# Fitting a nanobody to the helical face of an Rrf2 regulator

A surface that mixes charged and nonpolar groups poses two problems at once: a partner must cover the hydrocarbon, and it must compensate any charge it separates from water. The target here, a bacterial transcriptional regulator of the BadM/Rrf2 family, presents such a site, with leucines and alanines lying among aspartates and arginines. All structures and changes in binding described below come from computational prediction, and none has been measured.

Target sequence: MPLYGASVEYALHTLLNLALAPPGTAPSARDLADFQRLPVPFIQKLLTQLEKAGLVTGAEGIRGGWRMARAANAITVLDVADAAKGDDALFKCRNIRARCALWDDASPPQAAVSGVCSIHAVMLSAEAAMRQELAAHTLADIVDRVTDKSSAAFPTVAANWFDNRSANRRGGVFTGDNRD

Starting nanobody: EVQLVESGGGLVQPGGSLRLSCAASGFLVSGYSMAWFRQAPGKEREGVSGIRGYNGSTYYADSVKGRFTISSDNAKNTVYLQMNSLRPEDTAVYYCARIGGSGLDILDPRFARYWGKGTLVTVSS

Predicted complex (target, then binder):
């Protein structure tokens, strides 16, 4: 199982889509789910987690939608990972020193189990290093890479896609596809 | 298991100084955002100062800027709050917290995931 589940990747894509959507379009959970080809309930759960973390804001009402609550340069990849993961422990001590076969029915010696075990200390250090790397990258960095790397069309096509979804909601007819 | 243990509170006269410590276990402070909050009797818990362990950035509530300094010692896995020029309105229980979720609002208690038990600071003549 990956250290970060698919929800982190999908949360990053959801925020990328919000950053690429034209100002004022406020994509719905359905728009975001349809763009990514994912179930609406899954995207709604992600949006709720992101809102709880202060990364997005949802609008009430018949034409409610979603927008980023912070500028893309103020959102780190670490912020998104923490919000989407839920619990923030990457590693849990399994207390193997105290439960291993060396002790059978006997209590382990205090020296064998006192303090943080050397293996757990290495894992805590790895966790801190991973978090530092994720914190070094912003959503704006990702937007910039996508804009530089993609054909000139992708950011524009994505923005148009979301704009057409918004226009259809304002017109009172919802359609699911504008892949022209 | 994440644990945060505050120390260094006490009684001090106005204009005095105290240094609060927050010893962390179960994680490395160098990978996380840490903050101090305080709660005076009858008031809501409010953010005082924060530090992002992964890049060293520091943050202060307006009411404490210039008087309080947050720092960390990664070798001791401890965060400090140096409080100078203390005033009676600084009287509160001070809490250390680890912040999750938001990258910007380190001083919002809604984003604190883990709390210490607090240490009392009383500023009184």
């Amino acid at each position: 199982m990956p250290l970060y589940g698919a929800s982190v990747e999908y949360a990053l894509h959801t925020l990328l889509n919000l950053a690429l959507a034209p100002p004022g379009t406020a994509p719905s959970a359905r728009d975001l789910a349809d763009f990514q080809r994912l179930p609406v309930p899954f995207i709604q759960k992600l949006l709720t987690q992101l809102e709880k973390a202060g990364l997005v804001t949802g609008a009430e009402g018949i034409r409610g939608g979603w927008r980023m609550a912070r500028a893309a340069n103020a959102i780190t990849v670490l912020d998104v990972a923490d919000a989407a993961k839920g619990d923030d422990a990457l590693f849990k001590c399994r207390n193997i020193r105290a439960r291993c076969a060396l002790w059978d029915d006997a209590s382990p010696p205090q020296a064998a189990v006192s303090g943080v075990c050397s293996i757990h200390a290495v894992m805590l250090s790895a966790e801190a290093a991973m978090r530092q790397e994720l914190a070094a990258h912003t959503l704006a960095d990702i937007v910039d890479r996508v804009t530089d790397k993609s054909s000139a069309a992708f950011p524009t096509v994505a923005a148009n896609w979301f704009d057409n979804r918004s226009a259809n909601r304002r017109g009172g007819v919802f359609t699911g596809d504008n892949r022209d | 298991e994440v644990q945060l243990v505050e120390s260094g509170g006490g009684l001090v006269q106005p204009g005095g100084s105290l240094r609060l410590s927050c010893a962390a276990s179960g994680f490395l402070v160098s990978g996380y955002s840490m903050a101090w909050f305080r709660q005076a009797p009858g008031k809501e818990r409010e953010g005082v100062s924060g530090i992002r362990g992964y890049n060293g950035s520091t943050y202060y509530a307006d009411s404490v800027k210039g008087r309080f300094t947050i720092s960390s010692d990664n070798a001791k896995n401890t965060v400090y709050l140096q409080m100078n020029s203390l005033r009676p309105e600084d009287t509160a229980v001070y809490y250390c917290a680890r912040i999750g979720g938001s990258g910007l609002d380190i001083l919002d208690p809604r984003f604190a995931r883990y709390w210490g038990k607090g240490t009392l600071v009383t500023v009184s003549s």

Residues are numbered sequentially along each chain, without an antibody numbering scheme. In the nanobody's first binding loop, CDR1, L28 rests on target L124, S125 and A128. The backbones of binder S30 and G31 hydrogen-bond to target Q132 and R131 respectively, and binder Y32 meets target E127 and R131. In CDR2, Y54 covers target L78, Q132 and A135. CDR3 reaches target A53, R70, D79 and D87.

Each step modifies the best design so far, called the reference, and is judged against it.

## Step 1: R113->K

The CDR3 substitution R113->K is predicted to leave binding essentially unchanged. Arginine and lysine both form a salt bridge with target D87, suggesting that either positive group serves here. The starting design remains the reference.

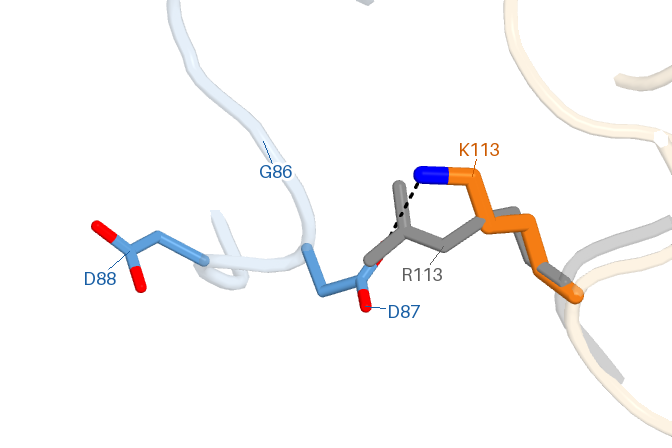
R113->K beside target G86, D87 and D88, with the old side chain gray, the new one orange and target residues blue. The close-ups each come from a single predicted structure, whose polar contacts are dashed; the discussion ignores those that don't recur across predictions.

## Step 2: Y32->Q

In CDR1, Y32->Q is predicted to weaken binding. The tyrosine hydrogen-bonds to target E127 and lies against R131, whereas the glutamine variant cannot be placed reliably. Glutamine can form hydrogen bonds but offers no flat ring to the arginine, which may be the important loss.

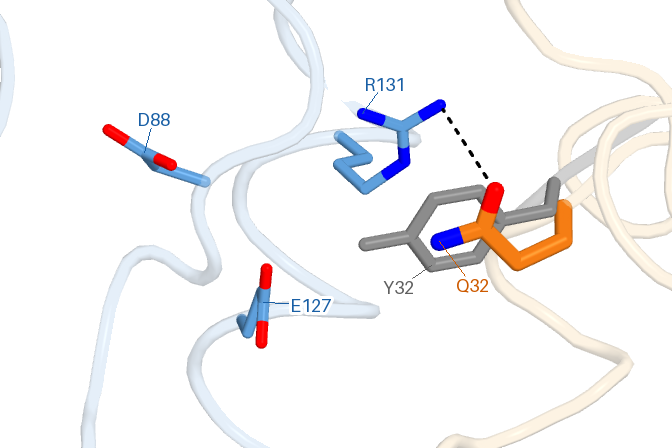
Y32->Q with target D88, E127 and R131.

## Step 3: S30->H, Y32->Q and S102->W

Combining S30->H, Y32->Q and S102->W is predicted to destabilize the complex severely. In the reference, the S30 backbone bonds to target Q132, and S102 in CDR3 just grazes target A53 and D79. The variant's contacts are uncertain. It fares worse than Y32->Q alone, so one or both of the added rings probably contribute.

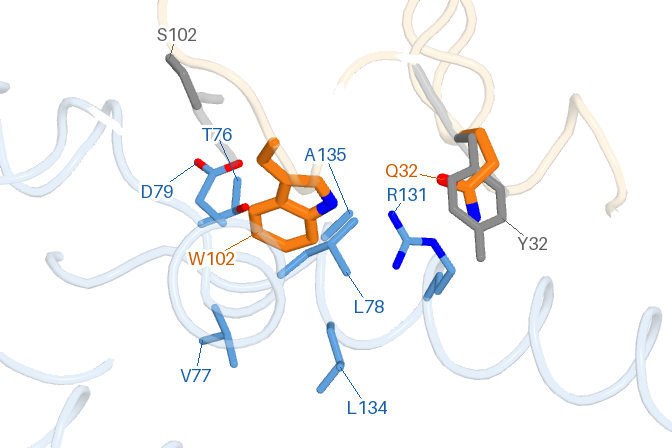
S102->W and Y32->Q laid onto the reference pose, near target L78, D79 and R131.

## Step 4: Y32->H, Y54->S and R98->H

With Y32->H, Y54->S and R98->H, binding is predicted to weaken greatly. No dependable arrangement emerges. Binder R98 has no steady partner in the reference, but the two tyrosines together cover target L78, R131, Q132 and A135. Shrinking both plausibly sacrifices that packing, although the substitutions cannot be judged separately.

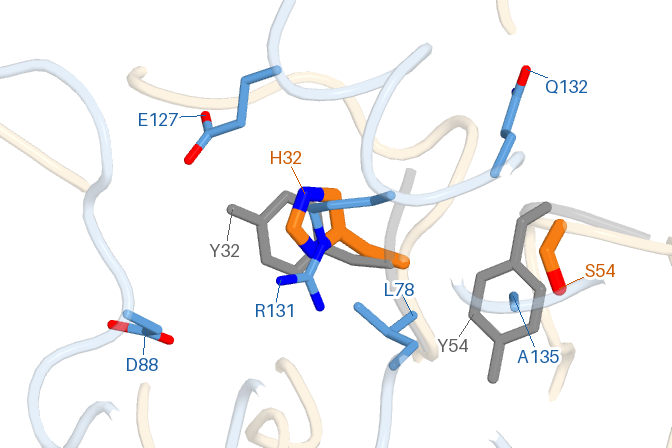
Y32->H and Y54->S laid onto the reference pose, with target L78, E127, R131 and Q132.

## Step 5: G26->W, S30->Y and S102->P

The set G26->W, S30->Y and S102->P is predicted to destabilize the complex. Binder G26 originally only brushes target L124, and S30 bonds through its backbone. Large rings could crowd CDR1, or proline could distort CDR3, but without a trustworthy model of the variant both remain conjecture.

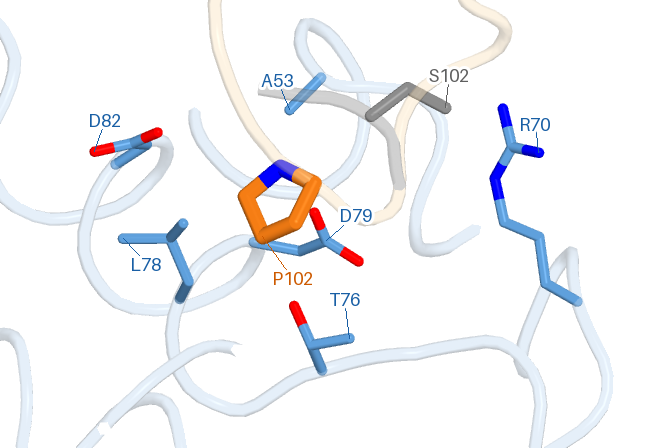
S102->P superimposed on the reference pose, among target A53, R70, D79 and D82.

## Step 6: G31->Q, R113->N and Y114->W

Together, G31->Q, R113->N and Y114->W are predicted to weaken binding sharply. The new geometry is unresolved, though neutral asparagine cannot reproduce the salt bridge to target D87. Glutamine might also disturb the backbone bond from binder G31 to target R131. Binder Y114 has no steady contact to lose.

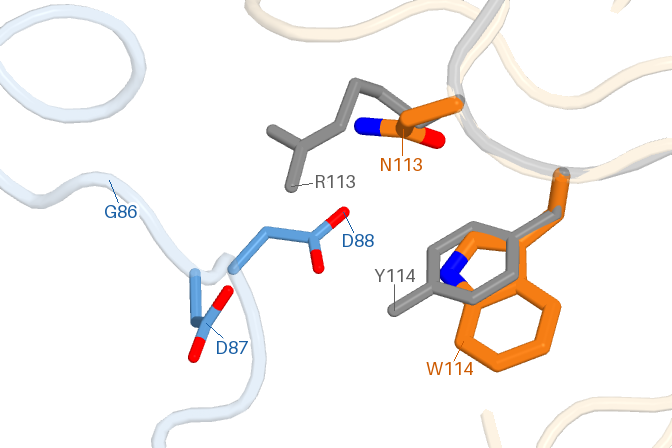
R113->N and Y114->W laid onto the reference pose, beside target G86, D87 and D88.

## Step 7: D105->I

On its own, D105->I in CDR3 is predicted to destabilize the complex greatly. The aspartate makes only glancing contact with target R70, and the variant has no reliable placement, so contacts do not explain so large a loss. Longer-range charge attraction or an effect on loop shape may be involved.

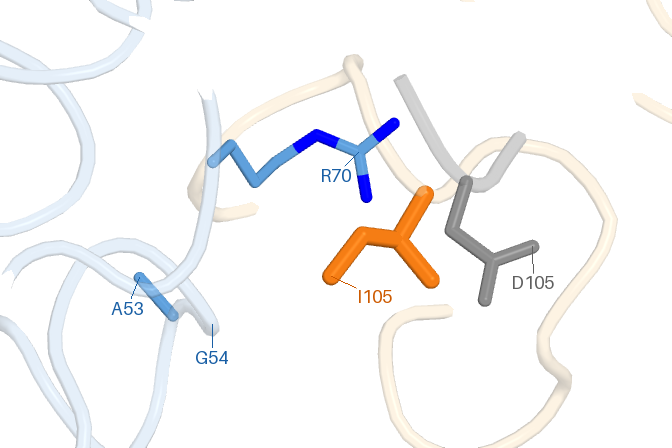
D105->I near target A53, G54 and R70.

## Step 8: S102->D

Binding is predicted to weaken with S102->D. The serine sits at the edge of target A53 and D79. Where the aspartate settles is unclear, but a negative charge so near target D79 would be expected to meet repulsion.

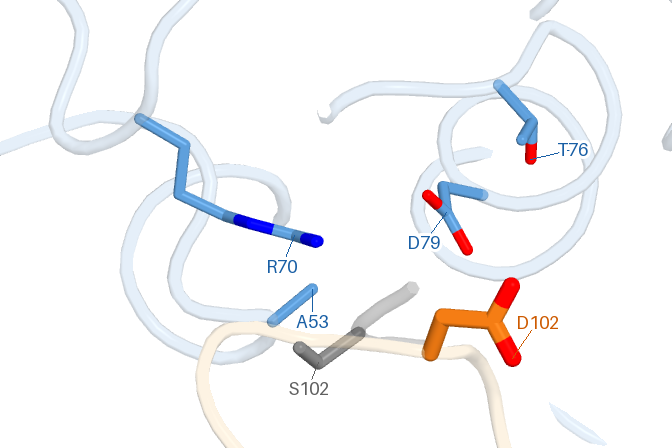
S102->D with target A53, R70, T76 and D79.

## Step 9: G31->Q

Taken alone, G31->Q is predicted to weaken binding drastically. Glycine brings its backbone close enough to bond with target R131, and the variant yields no convincing fit. The position may lack room for a long side chain, or need a backbone conformation that favors glycine. This substitution could by itself account for the loss in step 6.

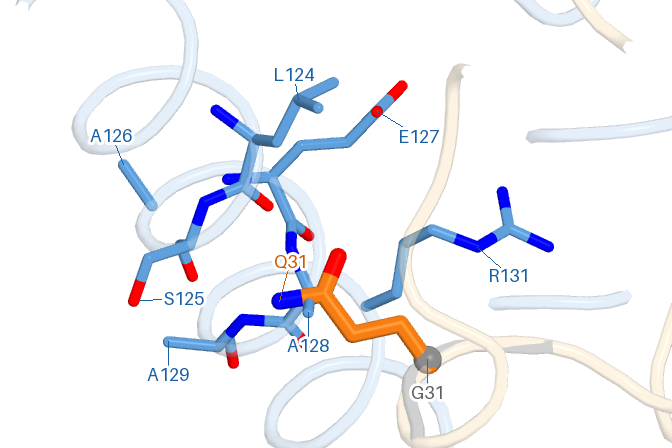
G31->Q laid onto the reference pose, near target L124, E127, A128 and R131.

## Step 10: R98->K, S102->Q and G103->A

Within CDR3, R98->K, S102->Q and G103->A are jointly predicted to destabilize the complex. Of the original residues, only G103 has a definite interaction, a backbone hydrogen bond to target D79. The new contacts cannot be established, and no single cause can be assigned. The reference is still the starting design.

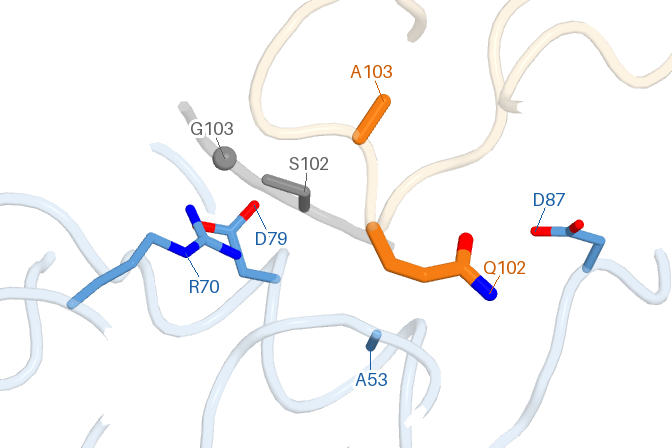
S102->Q and G103->A with target A53, R70, D79 and D87.

## Step 11: G100->P

The CDR3 substitution G100->P is predicted to strengthen binding. Glycine skims target D82, and proline does little more, skimming D82 and D87. The gains appear farther along the loop: binder S102 now packs against target T76 and adds a hydrogen bond to D79, while binder D105 forms a salt bridge with target R70.

Proline restricts the backbone where glycine leaves it free, so it probably holds its neighbors in a shape suited to the site. The variant becomes the reference.

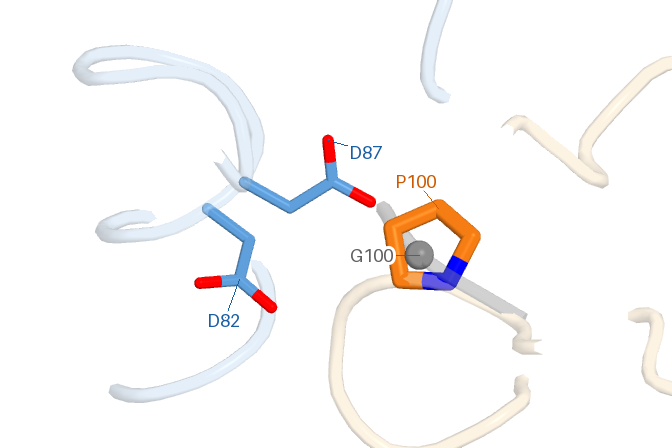
G100->P beside target D82 and D87.

## Step 12: S102->F

Added to the new reference, S102->F is predicted to destabilize the complex severely. Serine lies against target T76 and bonds to D79 through both backbone and side chain. Phenylalanine lacks the hydroxyl, and its ring may not fit the loop as presently arranged, though the variant's geometry is too uncertain to tell. Serine stays.

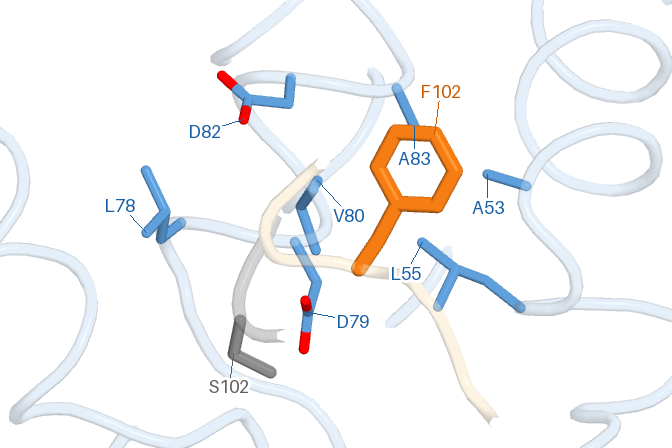
S102->F laid onto the reference pose, among target A53, D79, D82 and A83.

## Step 13: L28->I, Y54->F and L104->R

Spanning all three loops, L28->I, Y54->F and L104->R are predicted to weaken binding. Isoleucine keeps contact with target L124 and A128 but loses S125. Phenylalanine preserves the tyrosine's packing on target Q132 and A135. The new arginine still lies against target R70, but gives up the leucine's contact with target D79 and brings like charges together. That repulsion is a plausible cause, although it is not tested alone.

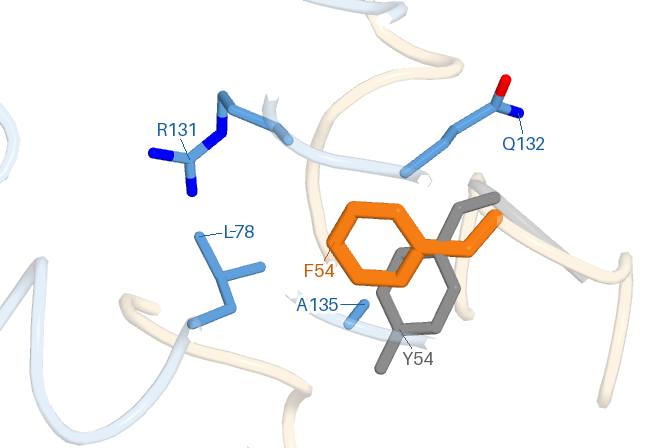
Y54->F with target L78, R131, Q132 and A135.

## Step 14: L28->V, F111->L and Y114->D

Introducing L28->V, F111->L and Y114->D is predicted to destabilize the complex. The shorter valine no longer reaches target S125, while binder L111 retains the contact with target A53. In the current reference, Y114 leans on target D87. Aspartate loses this contact, and neighboring binder R113 also stops packing there. Reduced coverage and an acid placed near another acid may both contribute.

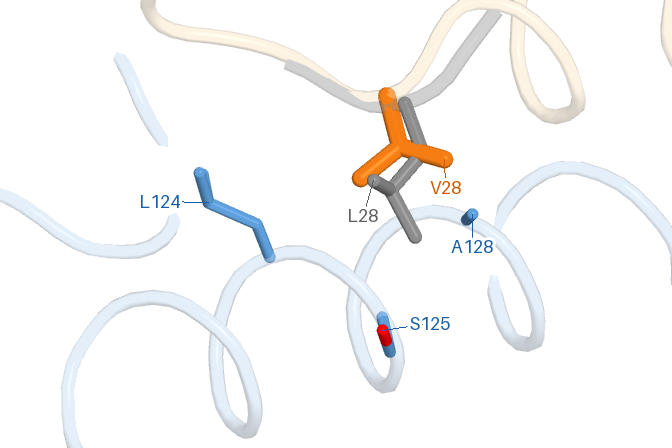
L28->V against target L124, S125 and A128.

## Step 15: R113->H

R113->H is predicted to weaken binding. Histidine still touches target D87, but a hydrogen bond replaces the salt bridge. Since lysine is tolerated in step 1 and histidine is mostly neutral, charge appears to matter.

The rest of CDR3 also adjusts. Binder P100, S102 and G103 gain contacts with target D82, T76 and R70 respectively, but binder L104 leaves target R70 and D79, and binder D105 loses its salt bridge.

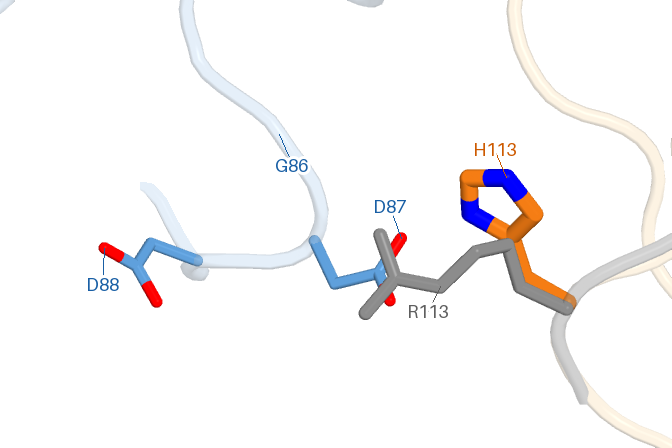
R113->H beside target G86, D87 and D88.

## Step 16: G26->L

At the start of CDR1, G26->L is predicted to destabilize the complex. Glycine brushes target L124, and leucine adds only a marginal touch on H120. In CDR3, S102 trades its side-chain bond to target D79 for one to T76, and the G103 backbone gains a bond to target D79. Binder L104 loses target D79, and binder D105 loses its bridge to target R70. The cost may therefore be indirect. The reference still carries only G100->P.

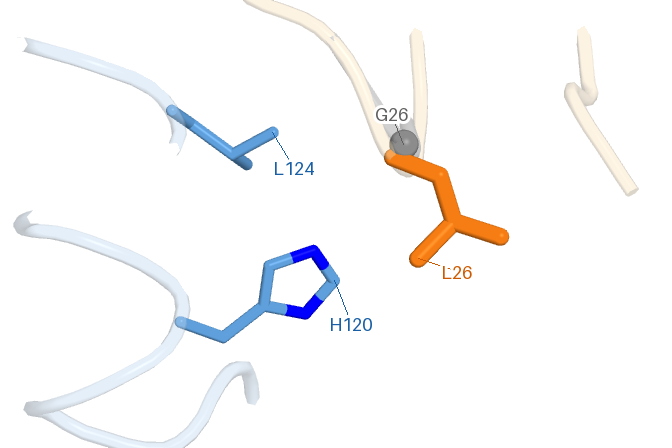
G26->L near target H120 and L124.

## Step 17: Y32->F, G101->S and S102->F

Together, Y32->F, G101->S and S102->F are predicted to stabilize the complex. Binder F32 gives up the hydrogen bond to target E127 but packs against both E127 and R131. Binder S101 retains glycine's backbone bond to target D82. It also rests on target L78 and adds hydrogen bonds to the backbone of L78 and D79 and the side chains of D79 and D82.

Binder F102 exchanges serine's hydroxyl bond and its contact with target T76 for broad packing over target A53, D79, D82 and A83, while its backbone bonds to R70 and D79. Elsewhere, binder Y54 regains target L78, binder L104 loses target D79, and the salt bridge of binder D105 disappears.

The contrast with step 12 shows that a substitution's effect depends on its company. Serine at 101 may take over the polar role at target D79, freeing position 102 to pack, although a contribution from Y32->F cannot be excluded. All three substitutions enter the reference.

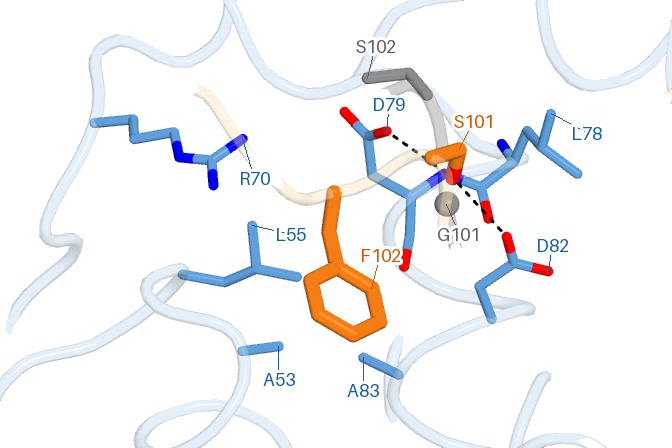
S102->F and G101->S with the old binder laid onto the new pose, among target A53, L78, D79, D82 and A83.

## Step 18: G103->A

Binding is predicted to strengthen with G103->A. By now the glycine only grazes target R70, and alanine has no steady partner, so direct contacts do not explain the gain. Alanine may steady the remodeled loop. In step 10 the same substitution comes with different companions, in a loop where G103 still bonds to target D79. Here it is kept.

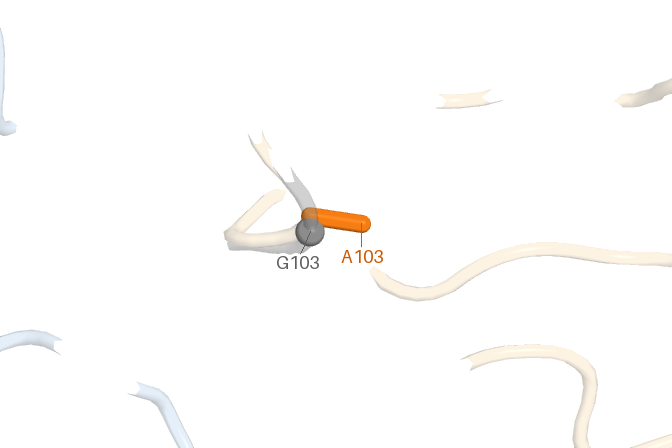
G103->A, with no target residue close enough to be drawn.

## The resulting design

The best design carries Y32->F, G100->P, G101->S, S102->F and G103->A. It is predicted to bind far more strongly than the starting nanobody, and its interface is modeled with confidence.

Final sequence: EVQLVESGGGLVQPGGSLRLSCAASGFLVSGFSMAWFRQAPGKEREGVSGIRGYNGSTYYADSVKGRFTISSDNAKNTVYLQMNSLRPEDTAVYYCARIPSFALDILDPRFARYWGKGTLVTVSS

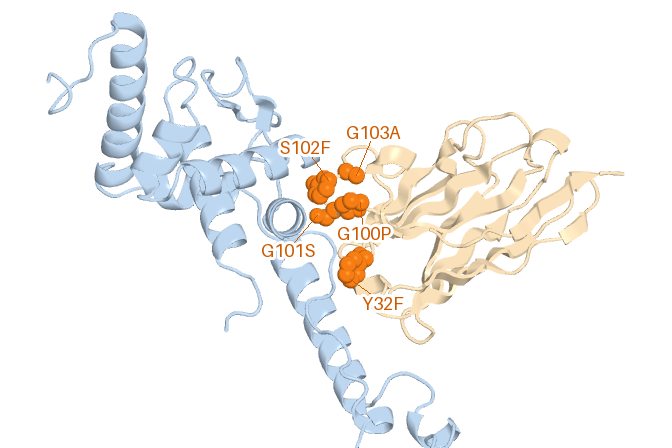
The whole final complex, with the target pale blue, the binder pale orange and side chains that differ from the start as orange spheres.

## What this target wants from a binder

Along the target's helical stretch from L124 to A135, the predictions favor leucine at binder position 28, glycine at 31 and aromatic rings at 32 and 54. The backbone at 30 and 31 supplies hydrogen bonds, and the hydroxyl at 32 appears dispensable.

Around target D79 and D82, they favor a CDR3 with proline at 100 and alanine at 103, both probably acting through loop shape. Between them, a small hydrogen-bonding serine at 101 accompanies a broadly packing phenylalanine at 102. Binder L104 covers target R70. Target D87 is best met by a positive side chain at binder 113, with binder Y114 packing alongside and binder R98 bonding to the target backbone.

The predictions disfavor leucine at binder 26, glutamine at 31 or 32, isoleucine at 105, histidine at 113, and phenylalanine at 102 introduced alone. They also suggest avoiding like charges, such as an acid near target D79 or D87 or an arginine against target R70.